# Swapping side chains on a nanobody against tRNA pseudouridine synthase B

The target is tRNA pseudouridine synthase B from the Bacteroidota/Chlorobiota group.

Target sequence: MTLAKGKPFKPDWNGKGEILLVDKPEEWTSFDVVKKVRSLFRIGKIGHAGTLDPKATGLLILCTGPRTKSVTRFMELEKVYLGTMELGISTASFDMETPILARRSIEGVSEELLRSVMARFTGKQLQVPPMYSAAKFGGKPLYKFARRGRTVERATKEISVDLFDLVAFDPPRVQFAVRCSKGTYIRSLVHDVGTELGCGAVLTALRRTRIGSYDVRDAWTVDELITLKGRPAAA

Starting nanobody, numbered sequentially rather than by an antibody scheme: QLQLVESGGGLVQAGGSLRLSCTASGSTDRMGWFRQGPGKEREFVAVIFVSTGVTYYVDSVKGRFTISRDNAKNTLYLQMNSLKSEDTAVYYCAANAYEGGTNQSYWGKGTRVTVSS

The predicted pose of the binder on its target:
């Protein structure tokens, strides 16, 4: 059973298990959301079906009880994101988690040029892997290890980008929408666009709006879930 | 349909050098090298963005490998110096090309590099 907004909230967390749609707030890890929901509803077995970085927001699917066996199914689904990139800068992490390495003029970057470059990244492609991740290692940001020359080789993925649209052109900031296969690193997509433009680009904001047929508009915020727990039992 | 033809693989002693080549039958946006070692998944080695000339490498090969391209011949090179036994792999040329309104990925058949101690 999928627990989504606008439907009765009568969970069987540990028996049949549930699929819960959560809108992850900024600065929380995916694990923080799992811990909060587990504690709030005293759930025995719970996990999430696809990590969002702490700076990202949007749809996070939680599975409880026997439904935790379905996690892989959700991880295989296509995703839709809204994002913001900043043109004219480069970082080792392809986002704002590490220091700016270079700044370049964006004076030659028109909306028309950007649209044409983005179109060339629609379809099947091979990504330059993000060697520096926002993920933490022993409680420390991974960029500290990468700055010391320590790296982790990552398996190459072929990805599919089915839609990559310019939403707002307000340089140096650009808003976009993307629909893509599992395993797509939006940070890498932005980085590669910036490389093709010649000026660099980094991801500054990211929101996952869909996983397969599941939509963030139907997802509970953490605050809404807290409010539900505070309600008297439904009649 | 874009074709990628690799050459230059072989057996070499540790510390030695090899130069891999890959000729593309048409225009590409990006070209690169990937490798698959024994019992491992295929991994990224190096890429060149054709229009800008910008290159990126996996850290384990920086300072030892050089990717380059001869634009006139549509030929990609990987100069591999100071080879180590862990560089033993099948090396694949890969390319991204924009065709028919969409980006496409292409792979060569691979060329084997064996580094003996």
């Amino acid at each position: 059973m999928t627990l989504a907004k606008g439907k009765p909230f009568k969970p069987d967390w540990n028996g049949k298990g549930e699929i819960l749609l959560v809108d992850k707030p900024e600065e929380w890890t995916s694990f923080d959301v799992v811990k909060k929901v587990r504690s709030l509803f005293r759930i025995g077995k719970i996990g999430h079906a696809g990590t969002l970085d702490p700076k990202a927001t949007g749809l996070l699917i939680l599975c409880t009880g026997p439904r935790t066996k379905s996690v892989t199914r959700f991880m295989e689904l296509e995703k839709v994101y809204l994002g913001t990139m900043e043109l004219g800068i480069s970082t080792a992490s392809f986002d704002m988690e590490t220091p700016i390495l270079a700044r370049r003029s964006i004076e030659g970057v028109s909306e028309e040029l950007l649209r044409s470059v983005m179109a060339r990244f629609t379809g099947k492609q091979l990504q330059v892997p993000p060697m520096y991740s926002a993920a933490k290692f022993g409680g420390k940001p991974l960029y500290k290890f990468a700055r010391r020359g320590r790296t982790v080789e990552r398996a190459t993925k072929e990805i599919s980008v089915d839609l990559f649209d310019l939403v707002a052109f307000d340089p140096p900031r650009v808003q976009f929408a993307v629909r893509c296969s599992k395993g797509t690193y939006i940070r890498s997509l932005v980085h590669d666009v910036g490389t093709e433009l010649g000026c660099g680009a980094v991801l500054t904001a990211l929101r996952r709006t869909r996983i397969g047929s599941y939509d963030v508009r139907d997802a509970w915020t953490v605050d809404e879930l807290i409010t539900l727990k505070g309600r008297p039992a439904a009649a | 349909q874009l074709q990628l033809v690799e050459s230059g693989g072989g057996l070499v002693q540790a510390g030695g050098s090899l130069r891999l080549s890959c000729t593309a039958s048409g225009s590409t946006d990006r070209m690169g090298w990937f490798r698959q070692g024994p019992g491992k998944e295929r991994e990224f080695v190096a890429v060149i963005f054709v229009s800008t000339g910008v290159t990126y490498y996996v850290d384990s090969v920086k300072g030892r490998f050089t990717i380059s391209r001869d634009n006139a011949k549509n030929t990609l090179y990987l100069q591999m110096n100071s080879l180590k036994s862990e560089d033993t792999a099948v090396y694949y040329c890969a390319a991204n090309a924009y065709e028919g309104g969409t980006n496409q990925s292409y792979w060569g058949k691979g060329t084997r590099v064996t580094v003996s101690s």

All structures and binding effects described here are computed predictions, not laboratory measurements.

## 1. D29S and R30I

In the starting binder, D29 forms a salt bridge with target R120, and R30 lies against target F121. With both swapped, the candidate is predicted to bind far worse. It has no reliable placement on the target, possibly because serine cannot replace the charge pairing with R120. The starting design remains the current lead.

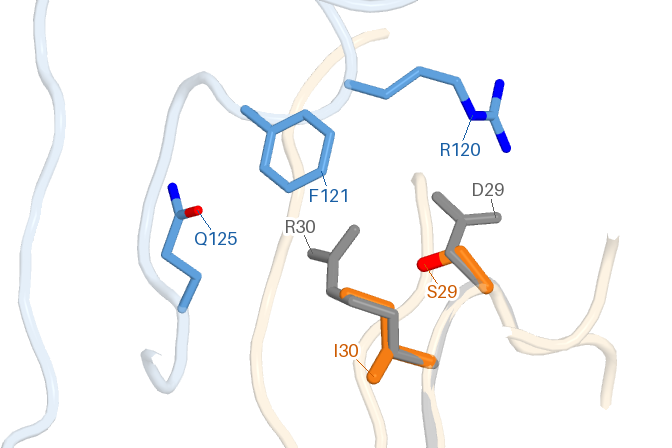
D29S and R30I laid onto the earlier pose near target R120, F121 and Q125, with old side chains gray, new ones orange and target residues blue. The close-ups each come from a single predicted structure, whose polar contacts are dashed; only those that persist from model to model count as bonds in the text.

## 2. Y56L and Y98E

Binder Y56 rests against H191 and T195 on a target helix and hydrogen bonds to both, while binder Y98 touches target A119 and R120. Predicted binding is far weaker after these swaps, and the binding position is uncertain. Leucine lacks the hydroxyl behind those hydrogen bonds, a plausible cause, though losing the ring at 98 may also matter.

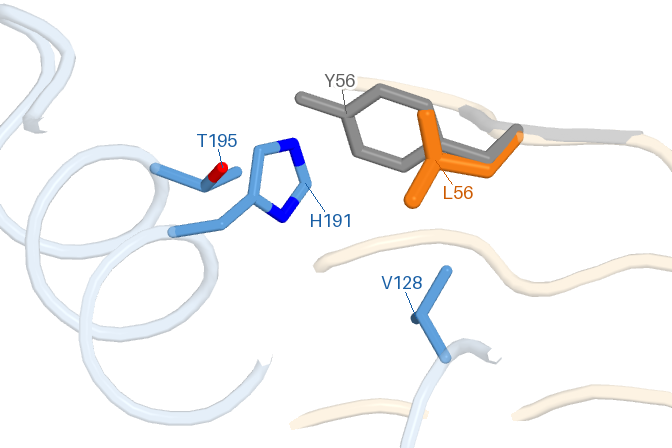
Y56L superimposed on the earlier pose, beside target V128, H191 and T195.

## 3. Y56A and A94S

This candidate trims away the tyrosine that meets target H191 and T195, and adds a hydroxyl at binder A94, which only grazes target L126. It comes out far behind in the prediction, with no dependable pose. A second setback on replacing Y56 suggests that its ring and hydroxyl matter, although neither candidate changes it alone.

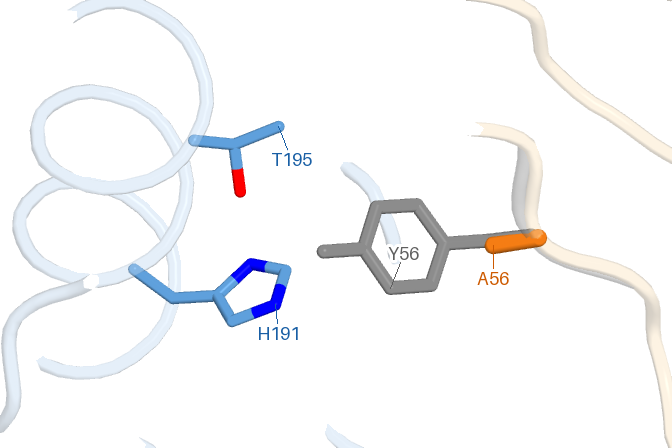
Y56A overlaid on the earlier pose, with target H191 and T195.

## 4. F49Y and Y98R

Binder F49 sits against target D192 and T195, and binder Y98 against target A119 and R120. The pair of swaps is predicted to weaken binding greatly. No trustworthy complex emerges. An added hydroxyl may crowd the helix at position 49, or the new arginine may be repelled by target R120.

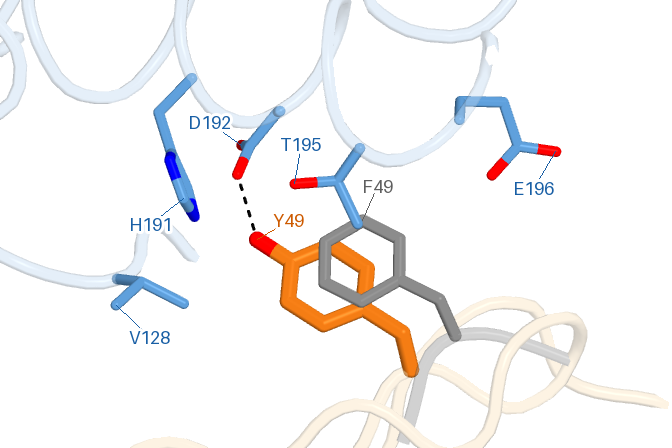
F49Y among target V128, H191, D192, T195 and E196.

## 5. T102R and N103S

Binder T102 hydrogen bonds to the backbone of target T122. Binder N103 pairs its main chain with those of target T122 and K124, with a further hydrogen bond to the K124 backbone. The candidate is predicted to bind better and becomes the current lead.

The new R102 forms a salt bridge with target D162, while S103 keeps the hydrogen bonds of its predecessor and also fits against target G123. Elsewhere, binder E41 and Y98 lose touch with target A155 and A119, respectively, and binder R42 loses its main-chain bond to target T156. The added charge pair, the compact serine or both probably outweigh these losses.

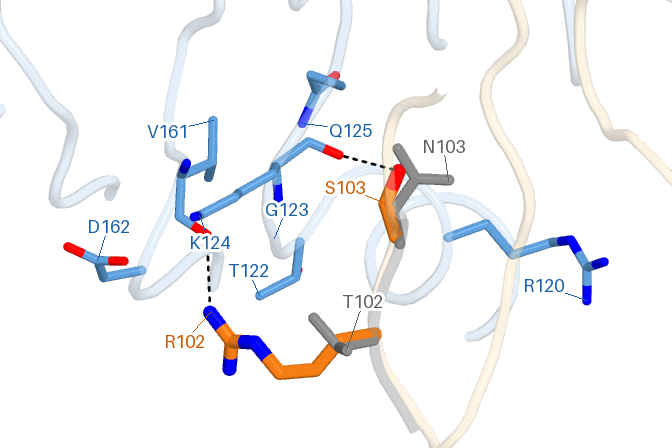
T102R and N103S with target T122, G123, K124 and D162.

## 6. F49R and S105R

In the current lead, F49 contacts target V128, D192 and T195, while S105 touches target Q125 and L126 and hydrogen bonds to target E158. Arginine at both positions is predicted to destabilize the complex severely, and the binder cannot be placed with confidence. Each site has an acidic target neighbor, but a long, charged side chain may simply not fit one or both.

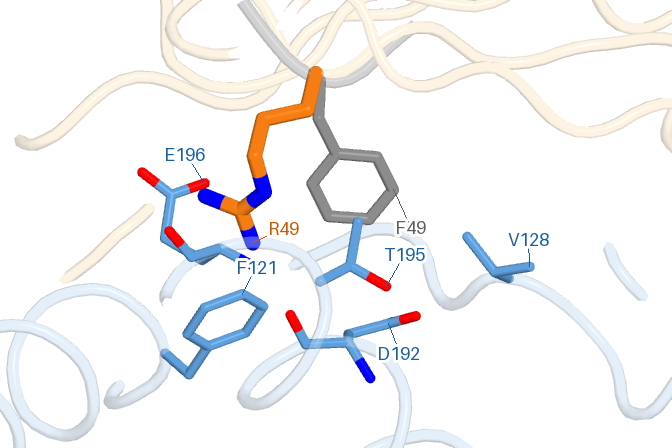
F49R set onto the earlier pose, near target V128, D192, T195 and E196.

## 7. Y98F and S105T

Binder Y98 leans on target R120, and binder S105 meets target Q125, L126 and E158. After these conservative swaps, predicted binding is essentially unchanged, and neither is kept.

F98 touches target A119 and R120. T105 retains the hydrogen bond to target E158, bonds to the backbone of target K124 and Q125, and lies against L126 and E158. Meanwhile, binder T52 and Y56 lose packing with target E196 and T195, respectively. Gains and losses may cancel, and the hydroxyl at 98 appears dispensable.

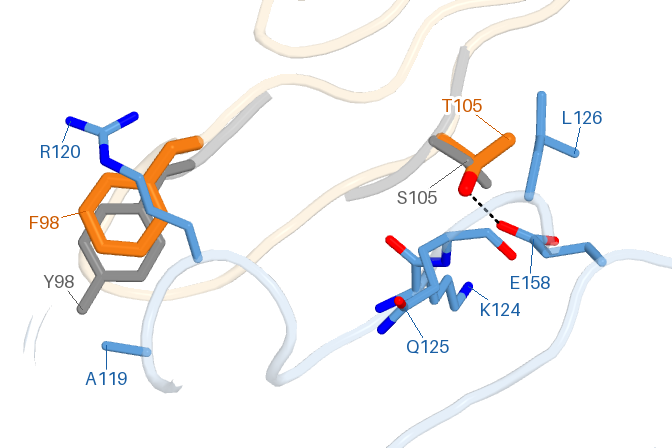
Y98F and S105T with target A119, R120, K124, Q125, L126 and E158.

## 8. R30N and S103Y

Binder R30 contacts target F121, and binder S103 runs closely along the target loop from T122 to K124. This candidate comes out far behind the current lead in the prediction, without a credible pose. A bulky tyrosine could pry apart the paired backbones, although shortening residue 30 could contribute too.

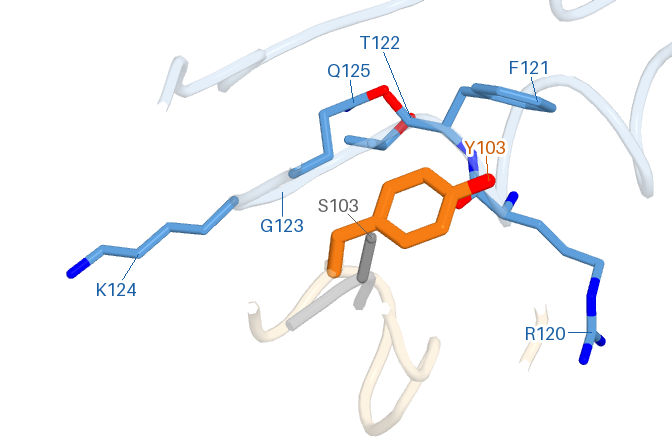
S103Y laid onto the earlier pose, along target R120 through Q125.

## 9. S105V

Binder S105 lies beside target Q125 and L126, with a hydrogen bond to target E158. Valine here is predicted to strengthen binding, and this candidate takes over as the current lead.

V105 gives up the hydrogen bond but nestles among target K124, Q125, L126 and E158. Since the swap comes alone, the gain belongs to it. The likely reason is that a small, branched, nonpolar group suits the leucine and the carbon stretches of the polar side chains around it.

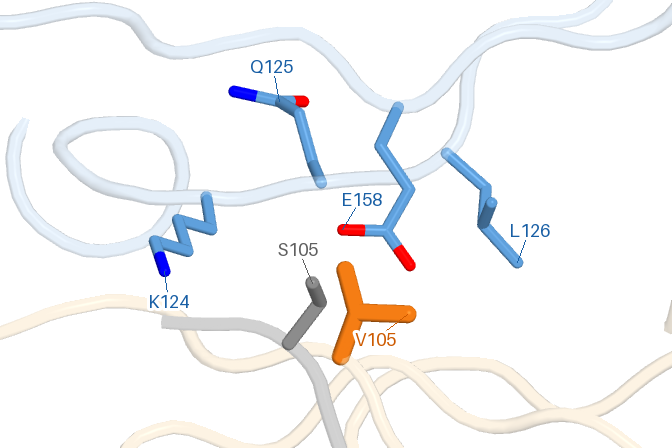
S105V surrounded by target K124, Q125, L126 and E158.

## 10. N96L and S103Y

Binder N96 touches target Q125 and hydrogen bonds to the backbone of target L126, while binder S103 holds the same loop at T122 to K124. With both replaced, predicted binding is much weaker and no pose is well supported. Leucine has no side-chain group for hydrogen bonding, and tyrosine may again be too large, so either could loosen the hold on this loop.

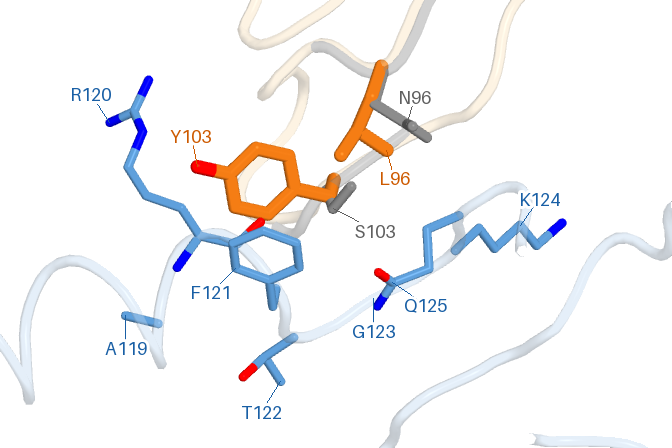
N96L and S103Y overlaid on the earlier pose, beside target A119 through Q125.

## 11. R30I and V54I

Binder R30 rests on target F121, and binder V54 on target T195. With isoleucine at both, the candidate is predicted to bind worse. Each new residue keeps the same partner, so the contacts do not explain the decline. R30I is compatible with a defined pose here, hinting that D29S contributes to the larger loss in candidate 1, though the backgrounds differ.

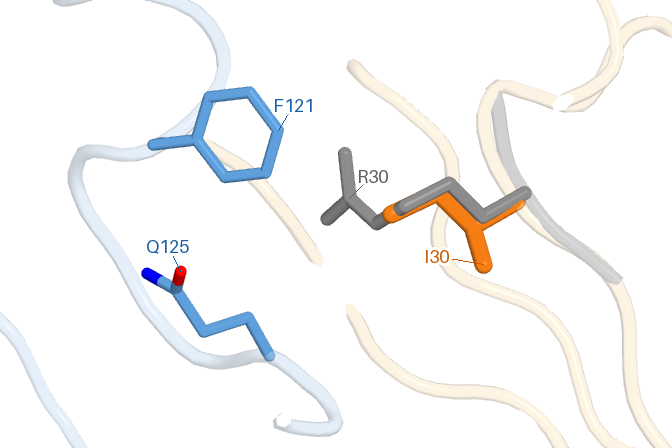
R30I next to target F121 and Q125.

## 12. N96H and V105L

Binder N96 engages target Q125 and the L126 backbone, while binder V105 sits among target K124, Q125, L126 and E158. Enlarging both is predicted to destabilize the complex greatly.

H96 preserves the old contacts, L105 loses target Q125, and binder R30 gains a salt bridge with target D192. These modest changes hardly account for so large a drop, though crowding along the loop is one possibility.

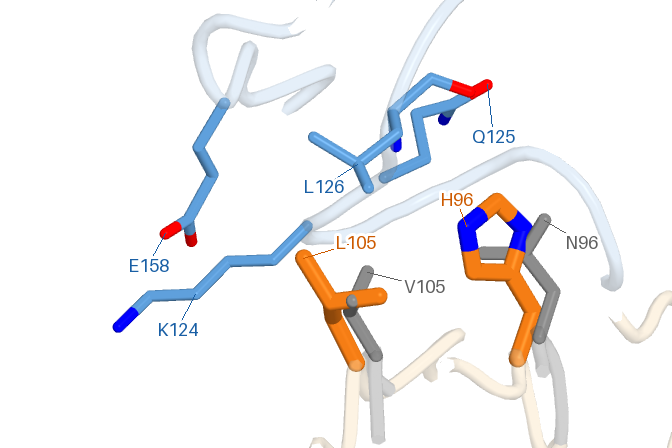
N96H and V105L with target K124, Q125, L126 and E158.

## 13. F49H

The ring of binder F49 lies against target D192 and T195. Swapping it for histidine is, by itself, predicted to weaken binding sharply.

H49 reaches the same residues, but the binder shifts. Its Y56 trades packing against target T195 for V128, and its N96 gains packing with target L126. Binder T52 and R102 lose touch with target E196 and G123, respectively. Alongside the tyrosine and arginine candidates, this suggests that a wholly nonpolar ring seats the binder best, despite the acidic neighbor.

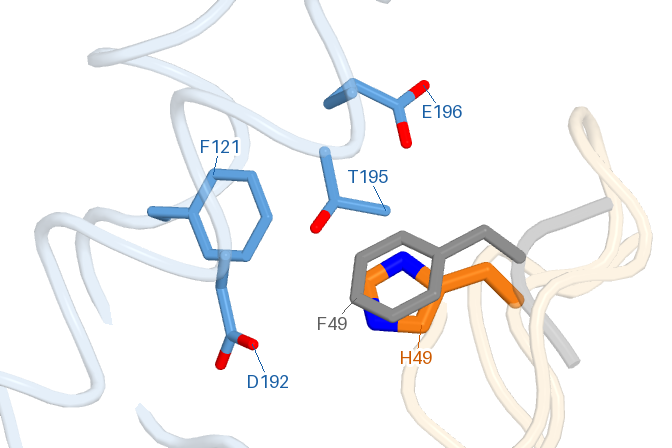
F49H near target F121, D192, T195 and E196.

## 14. S51R and T52F

Binder S51 hydrogen bonds to target E196, which binder T52 also touches. The candidate comes out ahead in the prediction, and both swaps pass into the current lead.

R51 only brushes target L113, V117 and E196, while F52 covers target G198, just past the helix. Binder F49 and Y56 both gain contact with target V128. Glycine leaves backbone exposed for a ring to lie on, and arginine may complement the nearby negative charge, but the two contributions cannot be separated.

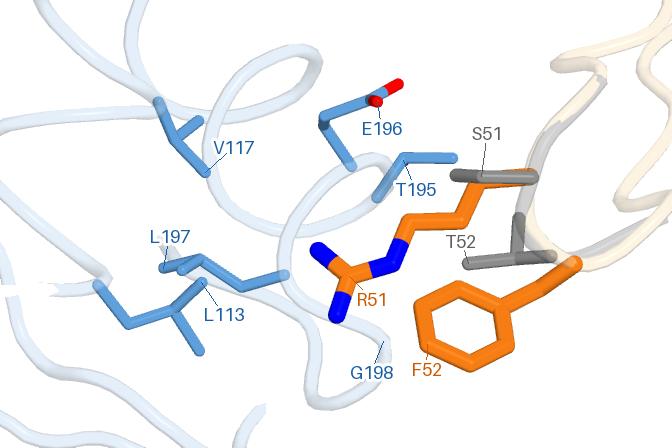
S51R and T52F with target L113, V117, E196 and G198.

## 15. S103Y and V105S

Binder S103 pairs with the target backbone at T122 and K124, and binder V105 contacts target K124 to L126 and E158. The candidate is predicted to bind far worse, and its placement is unresolved. Earlier leads tolerate serine at 105, whereas every candidate with Y103 lacks a reliable pose, so bulk at 103 is the likelier cause.

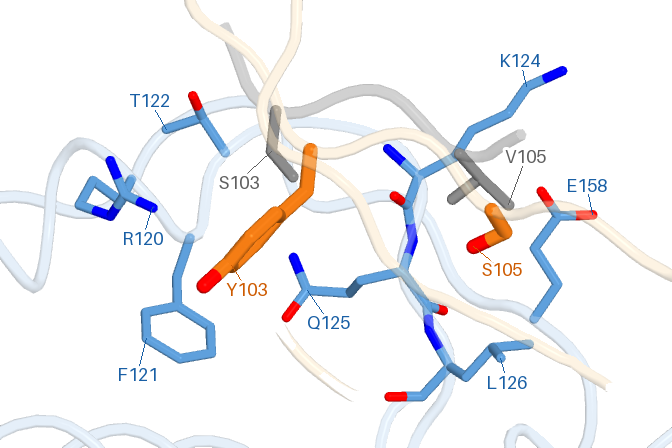
S103Y and V105S superimposed on the earlier pose, near target T122, K124, Q125, L126 and E158.

## 16. R30K and F52Y

Binder R30 lies against target F121, and binder F52 against target G198. Predicted binding is far weaker with these swaps, so the current lead stands.

Y52 stays on G198, but K30 leaves F121 to touch target L126, hydrogen bond to its backbone and form a salt bridge with target D192. Binder N96 gains a bond to the target K124 backbone. However, binder D29 now sits near the like-charged target E196, and binder Y56 loses its hold on target T195. These disruptions plausibly cost more than the new bonds return.

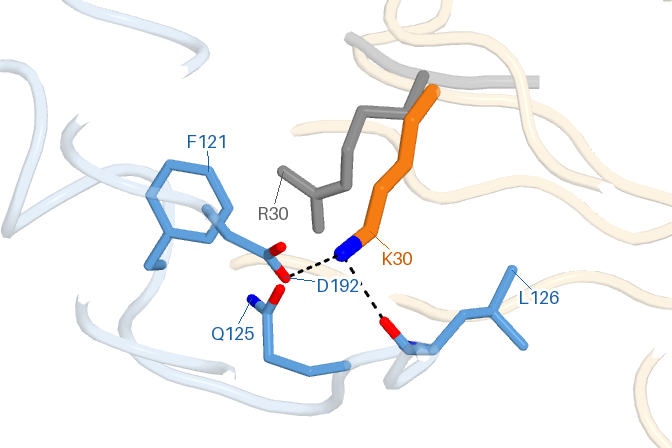
R30K among target F121, Q125, L126 and D192.

## The final design and what this target wants

The best design is candidate 14, which carries S51R, T52F, T102R, N103S and S105V. It is predicted to bind far better than the start, and its interface is modelled with confidence.

Final sequence: QLQLVESGGGLVQAGGSLRLSCTASGSTDRMGWFRQGPGKEREFVAVIFVRFGVTYYVDSVKGRFTISRDNAKNTLYLQMNSLKSEDTAVYYCAANAYEGGRSQVYWGKGTRVTVSS

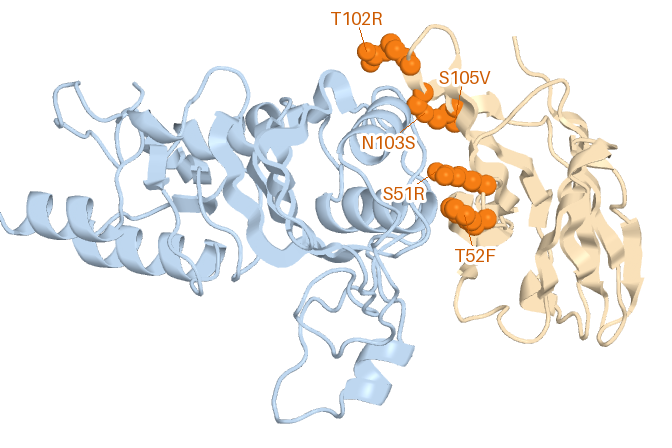
The whole final complex, with the target pale blue, the binder pale orange and side chains that differ from the start as orange spheres.

Along the target loop from T122 to L126, the predictions favor compact binder residues: asparagine at 96 and serine at 103 to hydrogen bond with the backbone, and valine at 105 for nonpolar packing. Binder F34 and W107 also contact target L126, and arginine at 102 offers a charge partner to target D162.

Around the target helix bearing H191, D192 and T195, they favor aromatic binder residues: phenylalanine at 49 and a hydrogen-bonding tyrosine at 56, plus phenylalanine at 52, which arrives together with arginine at 51. They also favor keeping binder D29 and R30 opposite target R120 and F121.

The predictions disfavor polar replacements at 49 and, on the less direct evidence of paired swaps, tyrosine at 103, removal of Y56, and large side chains at 96 or 105. An added salt bridge is not enough for stronger predicted binding when the surrounding fit is disturbed.